Reworking a minibinder against an Actinomycetes metallopeptidase family protein

The starting design is a 77-residue helical minibinder that rests its third helix against a metallopeptidase family protein from Actinomycetes, with some help from its first helix. Every structure here is modelled and every effect on binding is a computed judgement of that interface, with nothing measured.

Target, possibly one domain of the full protein: MTNMPRRSHARRRDRHGRGFRGPVLPMSVPAWRTRADEFDDLLAWDLGTYRRHLGKKMERFDFAVMDVPGHDPAPWEEGIPLARFLPFERPARIHGRIIFYRMPILSALRREADPRLFIHDVVTSQLATALGCMPEDIDYL

Starting binder: DETRRRLAEAEAIRERFREALRAGDSERQNAAIREMLRLAEAAGAPVPDEDFESLTPEEKHKYFRRIQFHLRFDLGQ

On the binder's third helix, Phe69 lies against the target's Leu42, Trp45, Arg116, His120 and Leu141, flanked by Arg72 and Phe73. Arg65 forms salt bridges with target Asp121 and Asp139, while Arg66 and His70 engage target Asp114. From the first helix, Arg14 hydrogen bonds to the backbone of Tyr140 and Leu141, the end of the target chain. Each round makes replacements in the incumbent, the best binder so far.

Round 1 changes Arg14 to Glu, Arg65 to Phe and Phe73 to Leu. It ranks far worse, with no reliable pose. Glu cannot donate Arg14's hydrogen bonds, Phe cannot form salt bridges and Leu offers less packing surface, so any of them could be responsible.

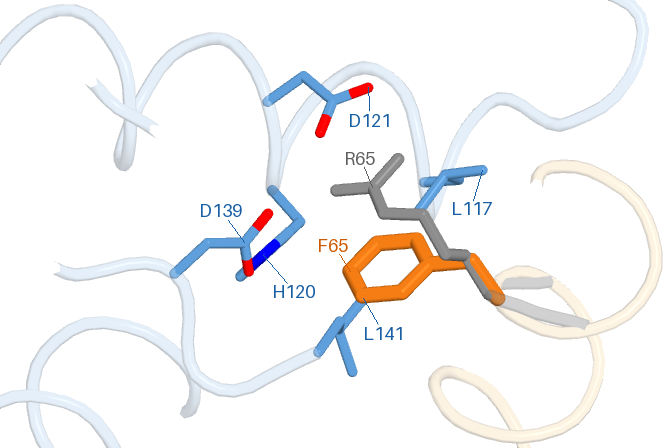
Arg65 to Phe overlaid on the incumbent's pose near target Asp121 and Asp139, with the old side chain gray, the new one orange and target residues blue. These views use one predicted model apiece and draw its polar contacts as dashes; the text goes by what most predictions agree on, which may be fewer bonds.

Round 2 tries Arg66 to His, Arg72 to Asn, His70 to Asp and Phe73 to Asp. Predicted binding is much weaker, and the model cannot place the binder confidently. Plausibly, Asp70 repels target Asp114, and Asp73 suits the greasy target Leu42 and Trp45 poorly.

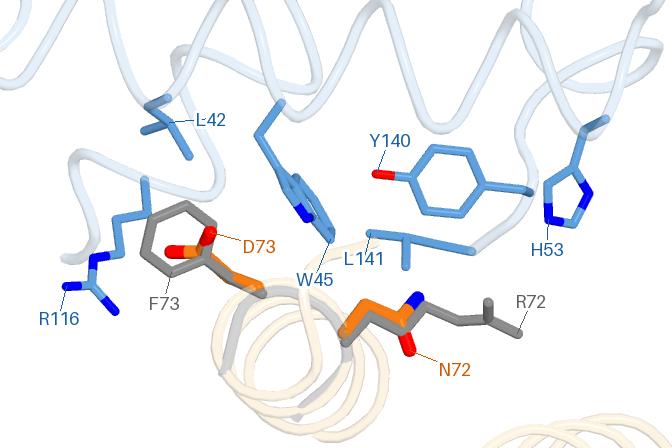
Phe73 to Asp and Arg72 to Asn on the incumbent's pose, near target Leu42, Trp45 and Tyr140.

Round 3 combines Arg14 to Met, Gln68 to Gly, Phe69 to Tyr and Phe73 to Trp. The set is predicted to impair binding severely and leaves the pose uncertain. Larger rings may crowd the target surface around Trp45, though glycine also tends to destabilize helices.

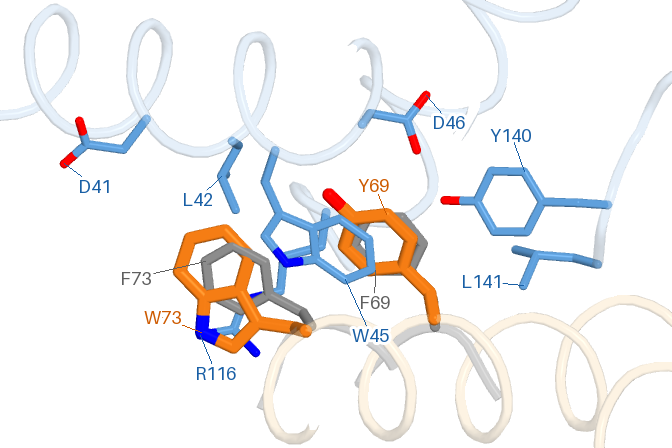
Phe69 to Tyr and Phe73 to Trp beside target Leu42, Trp45 and Arg116.

Round 4 takes Arg14 to Lys, Arg65 to Leu and Arg72 to Phe, and ranks much worse. No dependable pose emerges. Leu65 cannot pair with the target's aspartates, one possible cause among these changes.

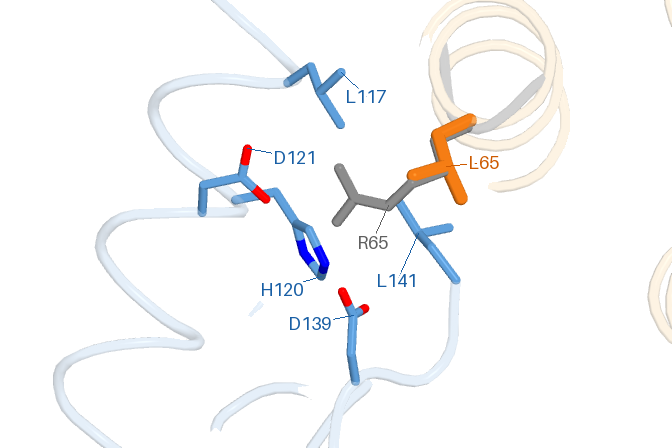
Arg65 to Leu on the incumbent's pose, near target Asp121 and Asp139.

Round 5 changes only Gln68 to Arg. Predicted binding is weaker. The arginine still touches target Leu141 and adds a hydrogen bond to the Tyr140 backbone, while binder His70 stops packing against target Arg116. An extra hydrogen bond does not guarantee a better interface.

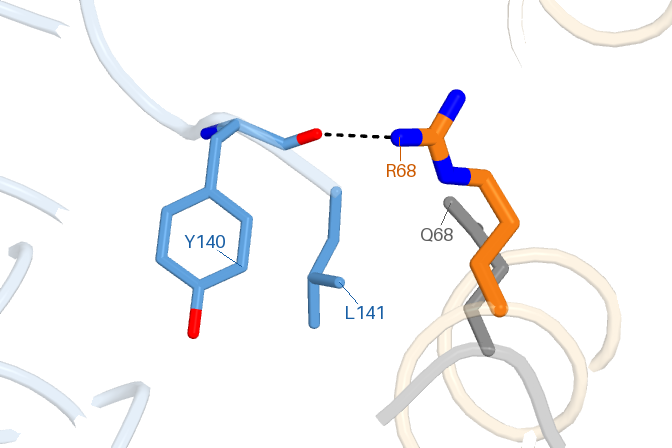
Gln68 to Arg beside target Tyr140 and Leu141.

Round 6 brings Arg14 to Met, Gln68 to Ile, Arg72 to Val and Phe73 to Val. It ranks far worse and has no settled pose. Valine is short and a poor helix former, so it may fail to cover target Trp45 as the old residues do.

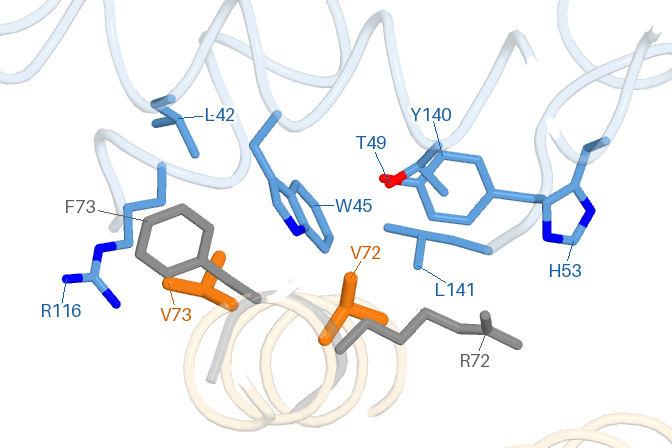
Arg72 to Val and Phe73 to Val on the incumbent's pose, near target Trp45 and Tyr140.

Round 7 makes Arg66 to Asp, Gln68 to Ala, Arg72 to Gln and Asp74 to Glu. Predicted binding is far weaker, again without a trustworthy pose. One suspect is Asp66, which puts a like charge where arginine pairs with target Asp114.

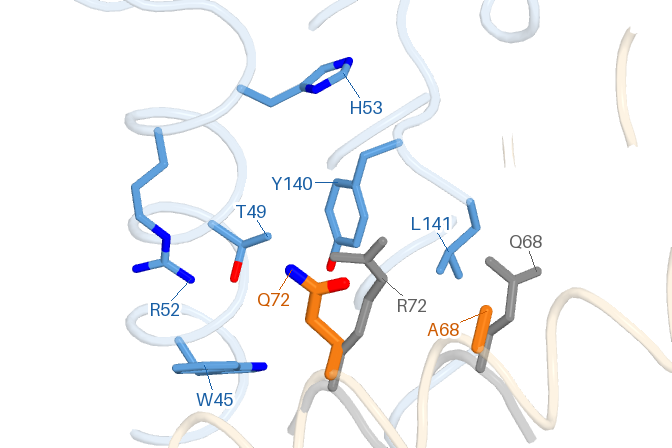
Arg72 to Gln and Gln68 to Ala near target Trp45, Tyr140 and Leu141.

Round 8 tests Arg65 to Glu alone. This is predicted to impair binding heavily, and the pose becomes unreliable. The likely reason is that attraction to target Asp121 and Asp139 turns into repulsion.

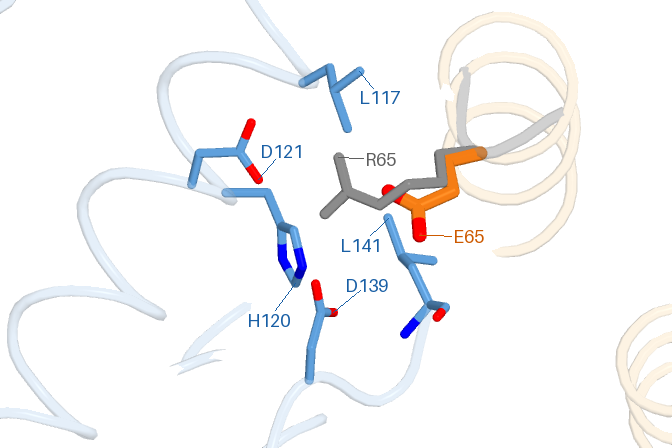
Arg65 to Glu on the incumbent's pose, near target Asp121 and Asp139.

Round 9 changes Gly76 to Thr, which ranks better and is carried forward. Glycine only grazes target Trp45, whereas threonine hydrogen bonds to it, probably securing the end of the helix. Binder Phe69 also trades contact with target Leu42 for Leu117.

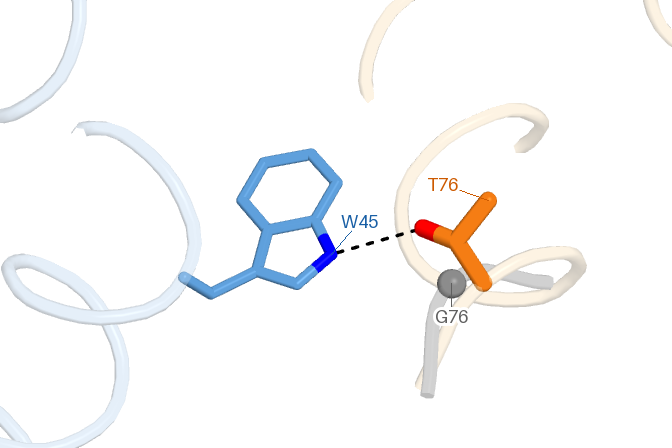
Gly76 to Thr beside target Trp45.

Round 10 tries Arg72 to Glu, and predicted binding is weaker. Glutamate keeps contact with target Trp45 but loses Tyr140, and the binder shifts. A carboxylate seems a poorer partner for these rings than arginine's long, positively charged side chain.

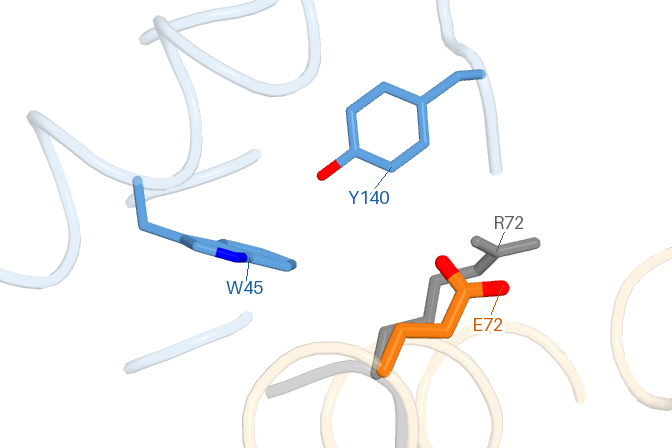
Arg72 to Glu near target Trp45 and Tyr140, with the old binder laid onto the new pose.

Round 11 introduces Arg14 to Tyr, Arg65 to Tyr and Phe69 to Tyr. The variant ranks far worse and cannot be placed with confidence. It gives up the salt bridges at 65 and adds a hydroxyl at the closely surrounded position 69, but the effects cannot be separated.

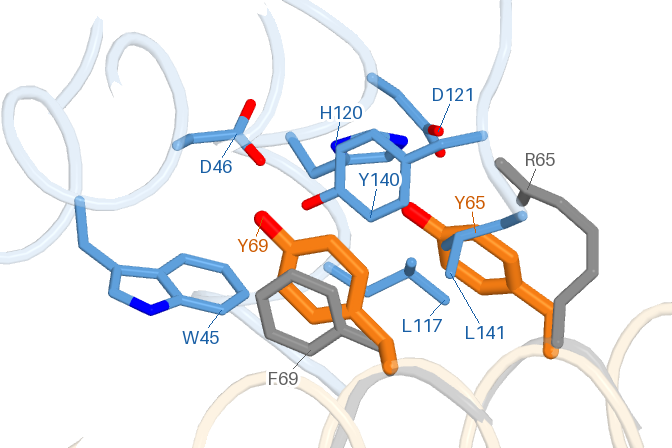
Phe69 to Tyr and Arg65 to Tyr on the incumbent's pose, near target Trp45, His120 and Asp121.

Round 12 makes Phe73 to Ile, Asp74 to Gln, Thr76 to Tyr and Gln77 to Phe. Predicted binding is much weaker, with the pose in doubt. Losing the ring at 73 or threonine's hydrogen bond to target Trp45 could each contribute.

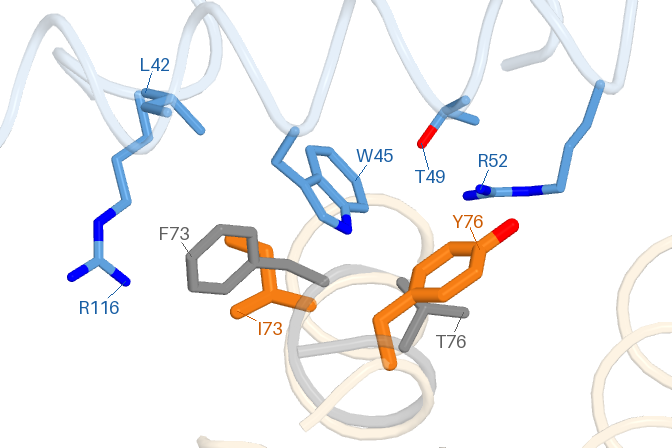
Phe73 to Ile and Thr76 to Tyr on the incumbent's pose, near target Leu42, Trp45 and Arg116.

Round 13 combines Arg18 to Lys, Gln68 to Ala and Phe73 to Tyr. Together they are predicted to improve binding, and all join the incumbent. Tyr73 keeps phenylalanine's packing against target Leu42, Trp45 and Arg116, Ala68 only brushes Leu141, and Lys18 has no lasting contact. The contacts do not explain the gain.

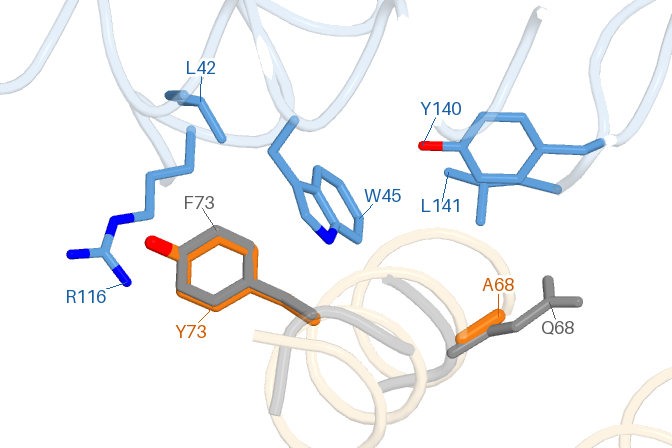
Phe73 to Tyr and Gln68 to Ala near target Leu42, Trp45, Arg116 and Leu141.

Round 14 changes Ala68 to Ile and ranks far worse. Isoleucine makes no more of target Leu141 than alanine does. Binder Arg66 and Thr76 gain some packing, but Arg14 loses its packing on target Leu141 and His70 its hydrogen bond to target Asp114. The branched side chain may disturb how the binder sits.

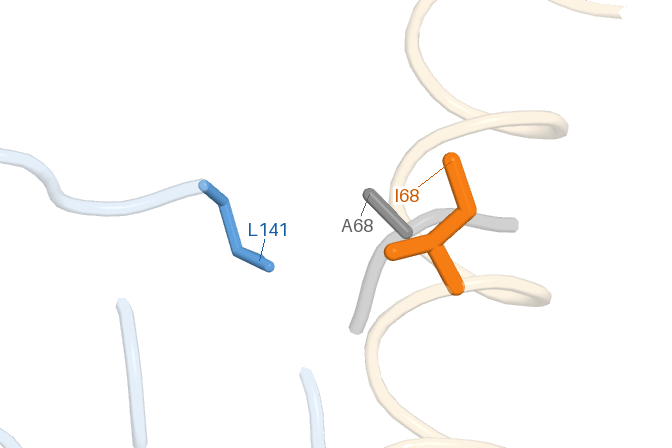
Ala68 to Ile beside target Leu141.

Round 15 tries Glu11 to Met, Arg14 to Val, Arg66 to Lys and Arg72 to Lys. Predicted binding is about the same, so the incumbent stays. Val14 cannot make arginine's hydrogen bonds, but binder Lys18 now bonds to the backbone of target Asp139 and Leu141, perhaps compensating. Lys72 keeps target Trp45 and Tyr140 and adds Thr49, while Lys66 moves from target Leu117 to Asp114.

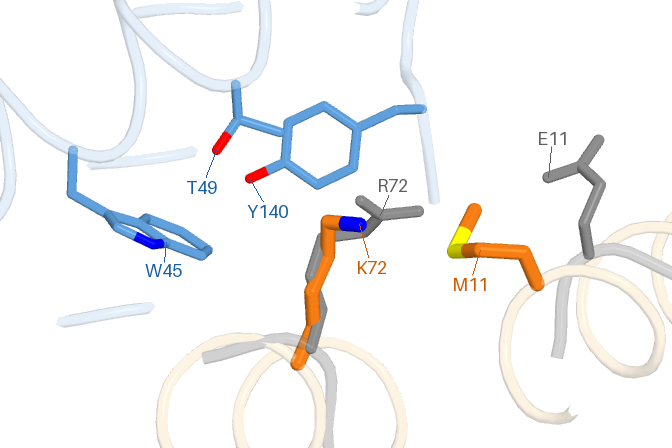
Arg72 to Lys and Glu11 to Met near target Trp45, Thr49 and Tyr140.

Round 16 makes Arg65 to His, Ala68 to Trp, Tyr73 to Asp and Thr76 to Tyr. It is predicted to impair binding badly, leaving no credible pose. Bulk at 68 and lost interactions on both the target's aspartates and its Trp45 are all candidate causes.

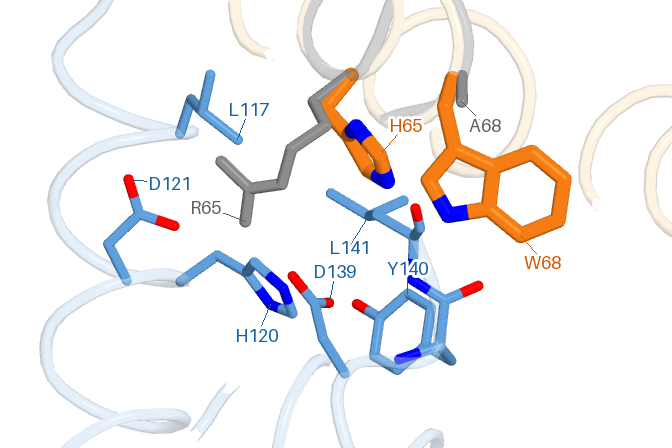
Arg65 to His and Ala68 to Trp on the incumbent's pose, near target Asp121, Asp139 and Leu141.

Round 17 brings Ala10 to Ser, Phe69 to Ile, His70 to Asn and Arg72 to Leu. It ranks better and becomes the incumbent. Ile69 and Leu72 keep their predecessors' partners, suggesting that aliphatic side chains suffice here. Asn70 hydrogen bonds to target Arg116 instead of Asp114, and Ser10 stays off the interface. Binder Lys18 takes over from Arg14 in bonding to the target's Leu141 backbone, and Tyr73 leaves target Leu42. No single replacement can take the credit.

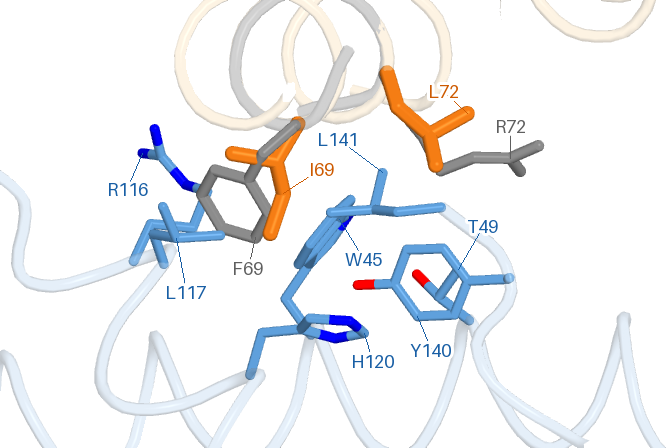
Phe69 to Ile and Arg72 to Leu among target Trp45, Leu117, His120, Tyr140 and Leu141.

Round 18 changes Arg65 to Gln. The ranking is essentially unchanged, and arginine stays. Glutamine keeps the packing on target Leu117 and Leu141 and loses the salt bridges, but binder Lys62 now pairs with target Asp121. A neighbouring positive charge can apparently stand in.

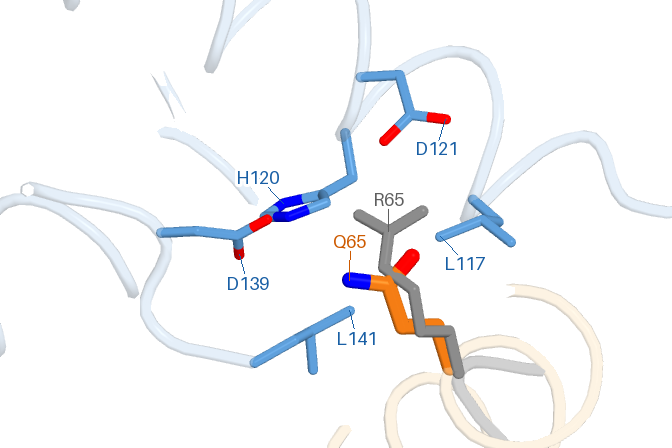
Arg65 to Gln near target Leu117, Asp121, Asp139 and Leu141.

Round 19 makes Arg14 to His, Leu72 to Glu, Tyr73 to Arg and Thr76 to Glu. Predicted binding is far weaker, and no firm pose is found. Charges now surround target Trp45, and Arg73 may repel target Arg116.

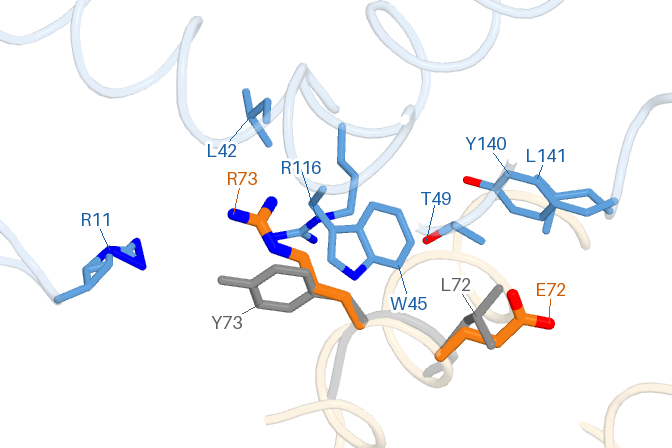
Tyr73 to Arg and Leu72 to Glu on the incumbent's pose, near target Trp45, Arg116 and Tyr140.

The best design is the one from round 17, which also carries the replacements of rounds 9 and 13. It ranks far better than the start, with a confidently predicted interface.

Final binder: DETRRRLAESEAIRERFKEALRAGDSERQNAAIREMLRLAEAAGAPVPDEDFESLTPEEKHKYFRRIAINLLYDLTQ

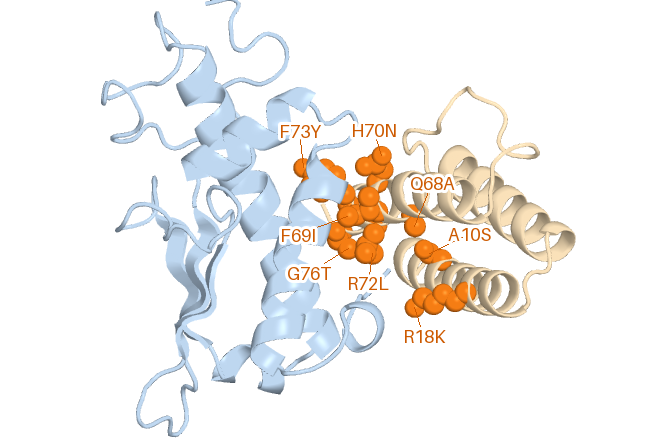
The final complex, with the target pale blue, the binder pale orange and side chains that differ from the start as orange spheres.

The predictions favor a binder that covers the target's Trp45 and the surface running through Arg116, Leu117, His120, Tyr140 and Leu141. That means a hydrophobic residue at binder position 69 (Ile or Phe), Leu or a long basic side chain at 72, and Tyr or Phe at 73, although most of these choices are tested only in groups. Thr76, hydrogen bonding to target Trp45, is the one gain isolated to a single replacement, and Asn70 offers a polar partner for target Arg116.

They also favor a positive charge facing target Asp121 and Asp139, from binder Arg65 or a neighbour, and a donor at binder position 14 or 18 for the backbone at the target's chain end. Position 68 appears to suit Ala or the original Gln. The clearest things to avoid are Glu at 65 or 72 and Ile or Arg at 68, each predicted to weaken binding on its own.